# Nanobody substitutions at the interface with ribosomal protein eS17

The target is small ribosomal subunit protein eS17 from Nitrososphaerota.

Target sequence: MDRIRRISQTLLQRYPDRFTTDFEKNKEVLSELTIISSKTLRNHIAGYITKTLKTGSEEKEVIEAEAQAVQ

Starting nanobody (VHH), numbered sequentially along the chain: QVQLVESGGGLVQSGDSLRLSCTASGRDFIVIYMGWYRQAPGKRRELVADISLGGSTNYADSVKGRFTISRDNTKDTVYLQMNSLKPEDTAVYYCNAKVDGSSRDYWGKGTQVTVSS

In silico complex, binder last:
């Protein structure tokens, strides 16, 4: 959903140090940061944030591996 | 849709404390910010305090140190603790919210706060 993406990206931009790759901790952080009307909506946002941070870490690792492999 | 319900207004004496509550209800909303505005007779509505995404707070200069805005995540509720009330604080206090996916703000019906000398 564009809504989930937009909110997740806003939170990551404003509070990059508050989120981790730990889904359960990210759910707790969301509850500290704002009122979200449903558990399902909170879980979707937490999942998006967790995935974004894991994907970013994986991309960095791939780039570093490719750089090492190239002469 | 989001509905905002205020409570806690009333008549008090100068120096007293009062706590306003605003509860948000509805489906499929995420609060960007919630806060309090007030309007005295013959004056424009003015910001009193707000609490935004991430818990950041902002206060009007006239209430700093006396009023505290806070949030209860488990009850979808924002509070305004008003200490050391002055007659100048007399106004209708309105809850205000901005939620994601809406181009306009939501407003409560207002609650009267009257501070006598």

All structures and outcomes described here come from computational prediction rather than measurement.

## I30D+G55W+D100Q

This variant replaces binder Ile30 in CDR1, Gly55 in CDR2 and Asp100 in CDR3. Their contacts are unknown because the starting design, which serves as the initial reference, cannot be placed reliably on the target. In a word, the predicted outcome is worse. The variant also lacks a dependable pose, so contacts cannot explain the decline.

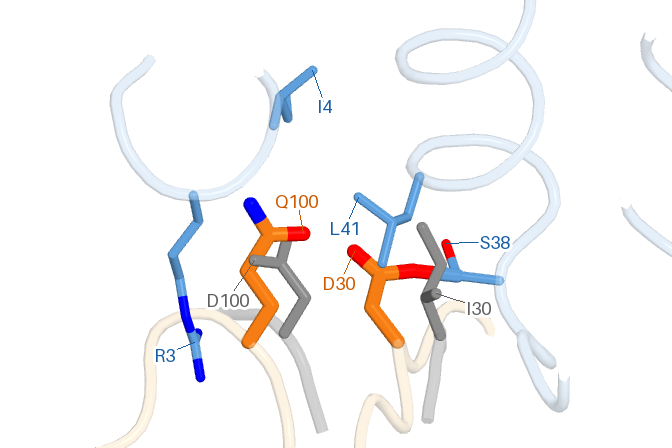
I30D and D100Q near target Arg3, Ile4, Ser38 and Leu41, with the old binder laid onto the new pose (old side chains gray, new ones orange, target residues blue). Throughout, dashed lines are the polar contacts of just the one model drawn; the text counts only contacts that most of the models share.

## G26F+F29H+D100N

Binder Gly26 and Phe29 in CDR1 become phenylalanine and histidine, and Asp100 becomes its neutral amide. None has assignable contacts in the reference. For binding to the target, the combination is predicted to be detrimental. Placement remains uncertain, and no single substitution can be blamed.

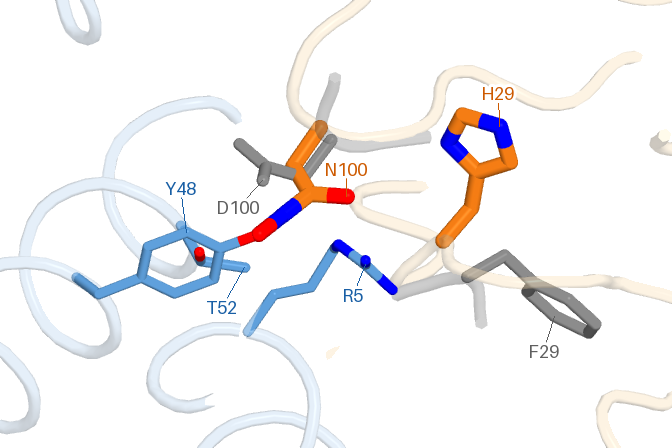
F29H and D100N near target Arg5, Tyr48 and Thr52, with the old binder laid onto the new pose.

## R27L+D28R+G54Y

Binder Arg27 loses its charge, Asp28 reverses its charge and Gly54 gains an aromatic ring, again at positions without known partners. Given these substitutions, the model expects diminished binding. No reliable interface emerges to suggest a cause.

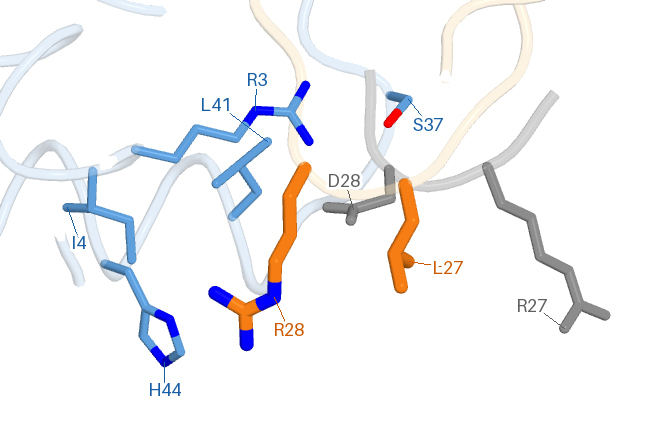
D28R and R27L with target Arg3, Ile4, Ser37, Leu41 and His44.

## F29S+V31H+D100L

Binder Phe29 and Val31 become polar, while Asp100 becomes hydrophobic. Their original contacts are likewise undefined. With these substitutions, the binder is expected to bind the target less well. The pose is still unresolved, and the starting design remains the reference.

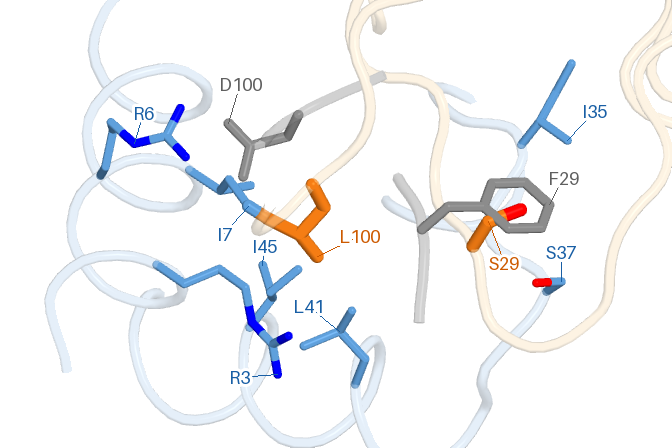
F29S and D100L with target Arg3, Arg6, Ile7, Ile35 and Ser37.

## I32F

Binder Ile32 in CDR1, which has no established partner, becomes the larger, aromatic phenylalanine. The variant is predicted to bind more tightly than the reference. A credible pose now appears, with Phe32 resting against target Ile7, Thr10 and Leu11. The ring plausibly helps settle the binder by covering this largely nonpolar patch. I32F is carried forward.

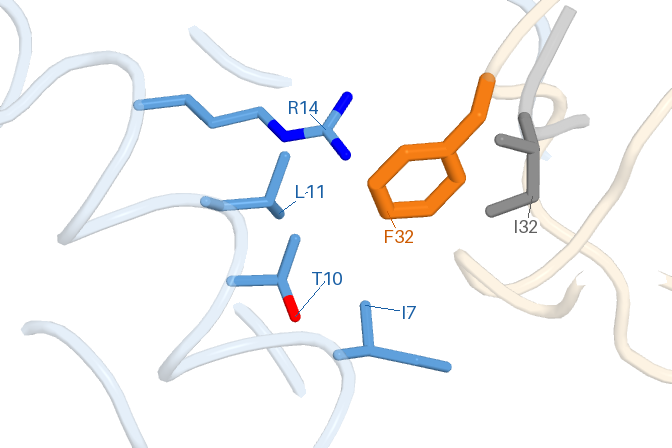
I32F with target Ile7, Thr10, Leu11 and Arg14.

## L53A

Binder Leu53 in CDR2 is shortened to alanine. In the reference it lies against target Leu11, Tyr15, Leu33 and Thr34, and its backbone hydrogen-bonds to that tyrosine. With L53A, the modelled complex seems far more loosely bound. The binder can no longer be placed reliably, which suggests that a methyl group is too small to fill the hydrophobic space leucine occupies.

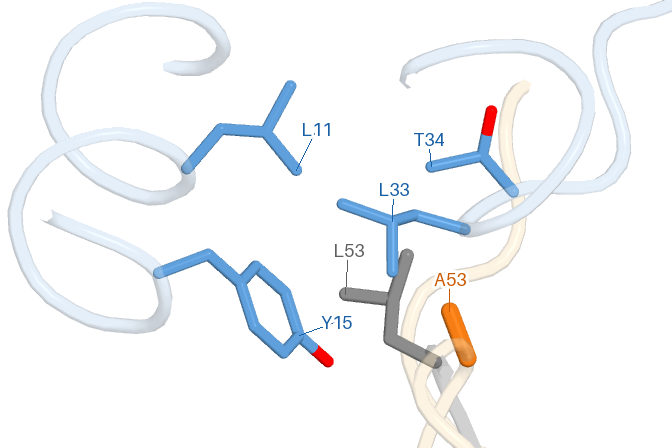
L53A with target Leu11, Tyr15, Leu33 and Thr34.

## D28L

Leucine replaces binder Asp28 in CDR1, whose backbone hydrogen-bonds to target Arg3 and Ser37. Put briefly, the prediction is much worse. The defined pose disappears. Although the original bonds use the main chain, a small polar side chain may support the loop shape that presents them.

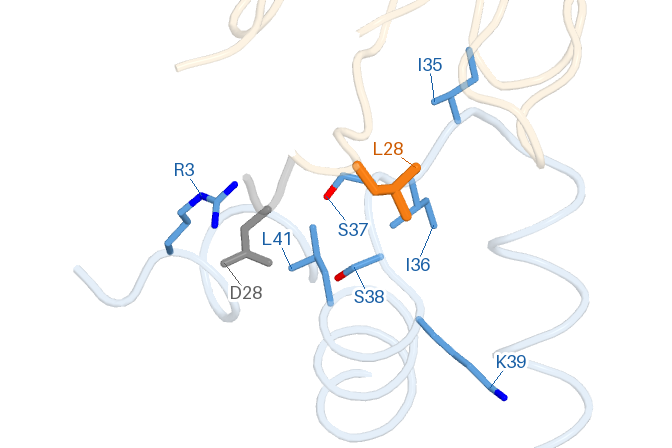
D28L near target Arg3, Ser37, Ser38 and Lys39, with the variant laid onto the earlier design's pose.

## F32K

Binder Phe32, which covers target Ile7, Thr10 and Leu11, becomes lysine. As far as predicted binding goes, F32K is detrimental. Lys32 makes no lasting contact with the target. Binder Ile30 exchanges target Thr34 for Leu41, binder Leu53 loses target Leu33, and binder Asp100 gains a salt bridge to target Arg6. A flexible cation probably suits the nonpolar patch poorly, and the new contacts apparently do not compensate.

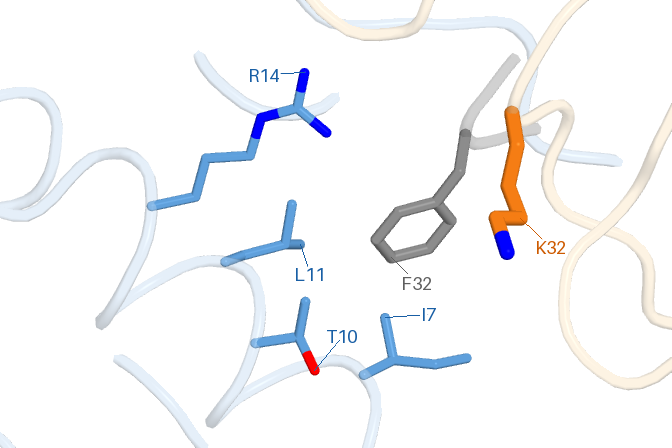
F32K with target Ile7, Thr10, Leu11 and Arg14.

## V31T+G54R+D100L

This variant alters all three CDRs. Binder Val31 touches target Ile35 and forms hydrogen bonds through its backbone to target Thr34 and Ile35. Binder Gly54 pairs its backbone with that of target Leu33, while binder Asp100 forms a salt bridge with target Arg3 and contacts target Ile7. Given the three substitutions, the model expects greatly diminished binding. No dependable pose remains. Added polarity at position 31, crowding at 54 and loss of charge at 100 could each contribute, but their effects cannot be separated here.

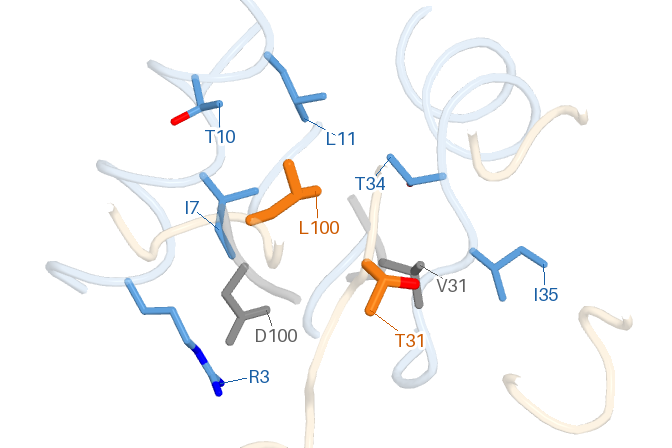
D100L and V31T with target Arg3, Ile7, Thr34 and Ile35.

## D100Q

Binder Asp100, the partner of target Arg3 and Ile7, is now changed alone to the longer, neutral glutamine. If given D100Q, the binder is expected to bind far worse. Its placement becomes uncertain, consistent with the salt bridge helping to hold CDR3 against the target helix. The reference still carries only I32F.

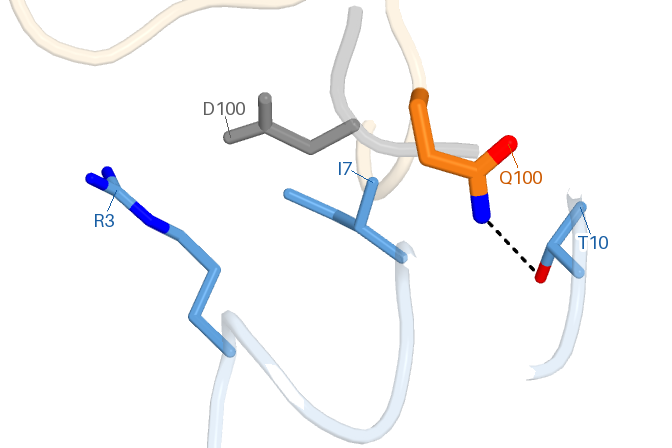
D100Q with target Arg3, Ile7 and Thr10.

## I30F

Phenylalanine replaces binder Ile30, which sits among target Ile7, Thr34, Ile36 and Ile45. Relative to the reference, computed binding is tighter. Phe30 keeps those partners and also reaches target Leu11, so the larger ring probably fills this hydrophobic pocket more completely. Binder Asp28 gains a hydrogen bond to target Ser38. Meanwhile, binder Phe32 and Leu53 both lose target Leu11, and Leu53 also loses target Leu33. I30F joins I32F in the reference.

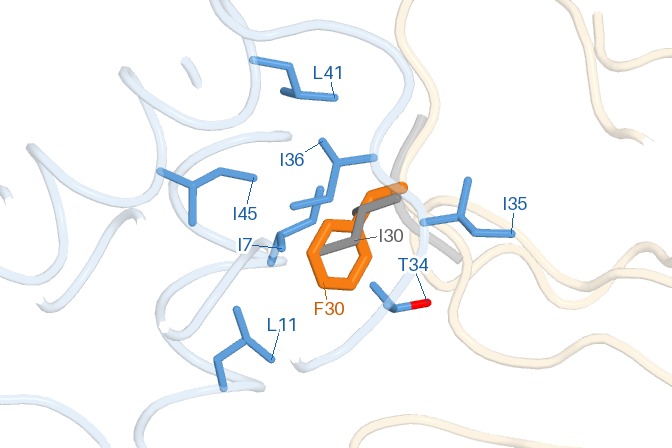
I30F with target Ile7, Leu11, Thr34, Ile36 and Ile45.

## F32I+S52E+S103T

Binder Phe32, now touching only target Thr10, reverts to isoleucine. Binder Ser52 in CDR2, which grazes target Leu33, becomes glutamate, and binder Ser103 in CDR3, which has no persistent partner, becomes threonine. With these substitutions, the modelled complex seems more tightly bound.

Neither Ile32 nor Thr103 steadily engages the target, and Glu52 only brushes target Arg14 and Leu33. Elsewhere, binder Leu53 recovers target Leu11 and Leu33, binder Asp100 adds a salt bridge to target Arg6, and binder framework residue Arg71 loses its contact with target Thr34. Glutamate may complement the nearby arginine, and Phe30 may have made a ring at position 32 dispensable, but no substitution can be credited individually. All three are carried forward.

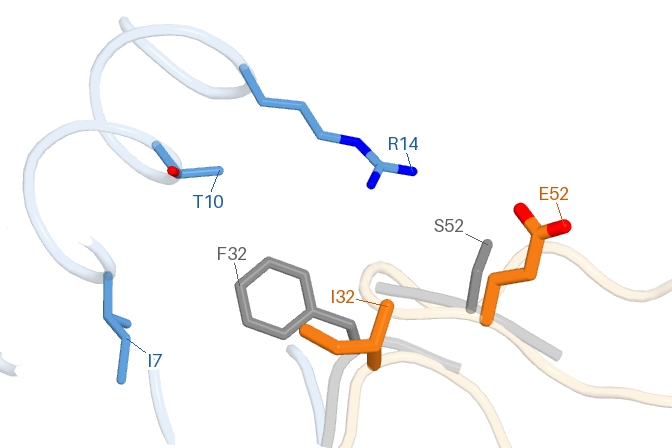
S52E and F32I with target Ile7, Thr10 and Arg14.

## D100N

Binder Asp100, which now pairs with target Arg3 and Arg6 and lies against target Ile7, becomes asparagine. In short, predicted binding is much worse. Asn100 retains the Ile7 contact but loses the salt bridges. Because the two side chains are nearly the same size, the comparison points to negative charge as the important property.

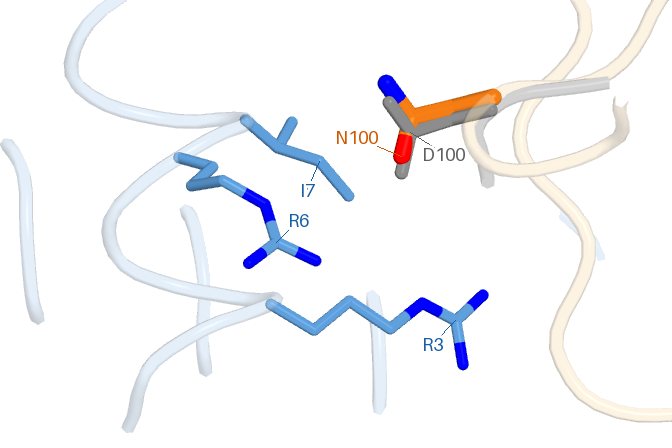
D100N with target Arg3, Arg6 and Ile7.

## D28Y

Tyrosine replaces binder Asp28, whose backbone still bonds to target Arg3 and Ser37. In terms of target binding, D28Y is predicted to be strongly detrimental. Tyr28 keeps only the bond to Ser37. Binder Leu53 also loses target Leu33, and binder Arg71 loses target Ile35, suggesting that the bulky ring shifts the binder beyond CDR1 itself.

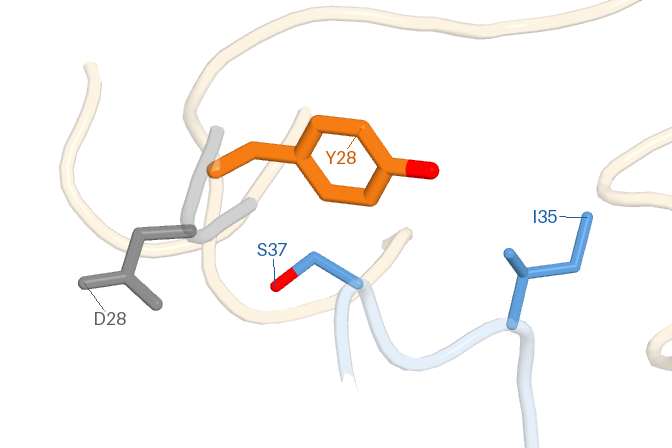
D28Y near target Ile35 and Ser37, with the old binder laid onto the new pose.

## D28N

Binder Asp28, with the same backbone bonds to target Arg3 and Ser37, becomes asparagine. Given D28N, the model expects essentially unaltered binding. Asn28 preserves these bonds. Taken with the leucine and tyrosine variants, this suggests that position 28 needs a compact polar residue but not necessarily a charge. The reference keeps Asp28.

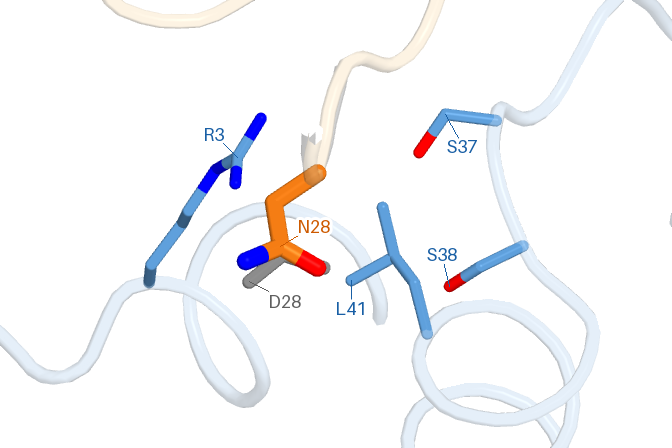
D28N with target Arg3, Ser37, Ser38 and Leu41.

## E52S+L53I+D100L

Binder Glu52, in marginal contact with target Arg14 and Leu33, reverts to serine. Isoleucine replaces binder Leu53, which nestles against target Leu11, Leu33 and Thr34 and bonds through its backbone to target Arg14 and Tyr15. Leucine replaces binder Asp100, the partner of target Arg3, Arg6 and Ile7. With this combination, the computed complex seems far more loosely bound.

Ser52 grazes only target Leu33. Ile53 contacts target Tyr15, Leu33 and Thr34 and keeps the bond to Tyr15, but loses Leu11 and Arg14. Leu100 touches target Ile7 without forming salt bridges. D100N suggests that the lost charge could be enough to explain the decline, so the cost of the CDR2 substitutions remains unknown. The reference is unchanged.

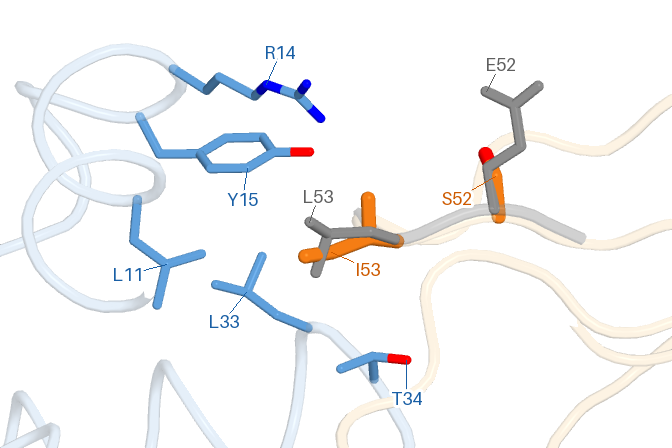
L53I and E52S with target Leu11, Arg14, Tyr15, Leu33 and Thr34.

## I30F+S52E+S103T: the resulting design

The best design overall carries I30F+S52E+S103T, with position 32 back at its original isoleucine. It is predicted to bind far better than the starting design, and its interface is modelled with moderate confidence.

Final sequence: QVQLVESGGGLVQSGDSLRLSCTASGRDFFVIYMGWYRQAPGKRRELVADIELGGSTNYADSVKGRFTISRDNTKDTVYLQMNSLKPEDTAVYYCNAKVDGSTRDYWGKGTQVTVSS

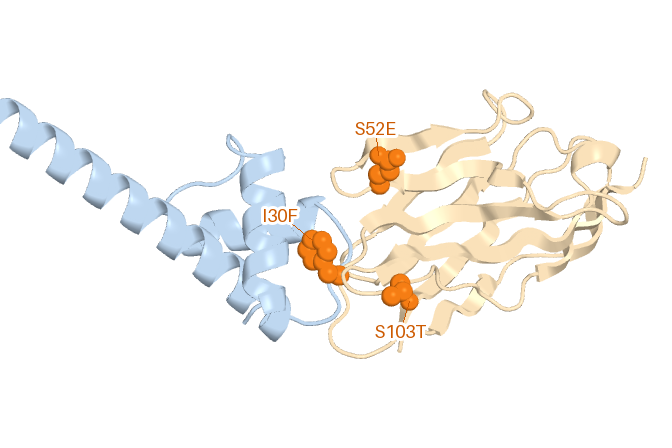
The final complex, with the target pale blue, the binder pale orange and the I30F, S52E and S103T side chains as orange spheres.

Against this target, the predictions favor hydrophobic packing combined with an acidic anchor. Binder position 30 prefers phenylalanine to isoleucine in the pocket lined by target Ile7, Leu11, Thr34, Ile36 and Ile45. Leucine at binder position 53 covers the adjoining surface at target Leu11, Leu33 and Thr34. Aspartate at binder position 100 supplies the charge that pairs with target Arg3 and Arg6.

Hydrogen bonds complete the modelled interface. The backbones of binder Asp28, Phe29, Val31 and Gly54 engage the target segment from Leu33 to Ser37, with aspartate or asparagine serving about equally at position 28. In the binder framework, Arg71 and Asn73 bond to the target backbone and join Asp76 around target Ile35, although none of these is varied. Binder Glu52 and Thr103 are supported only as part of a combination, and phenylalanine at position 32 helps initially but appears dispensable later.

The predictions argue against neutralizing binder Asp100, shortening Leu53 to alanine, placing leucine or tyrosine at position 28, or introducing lysine at position 32.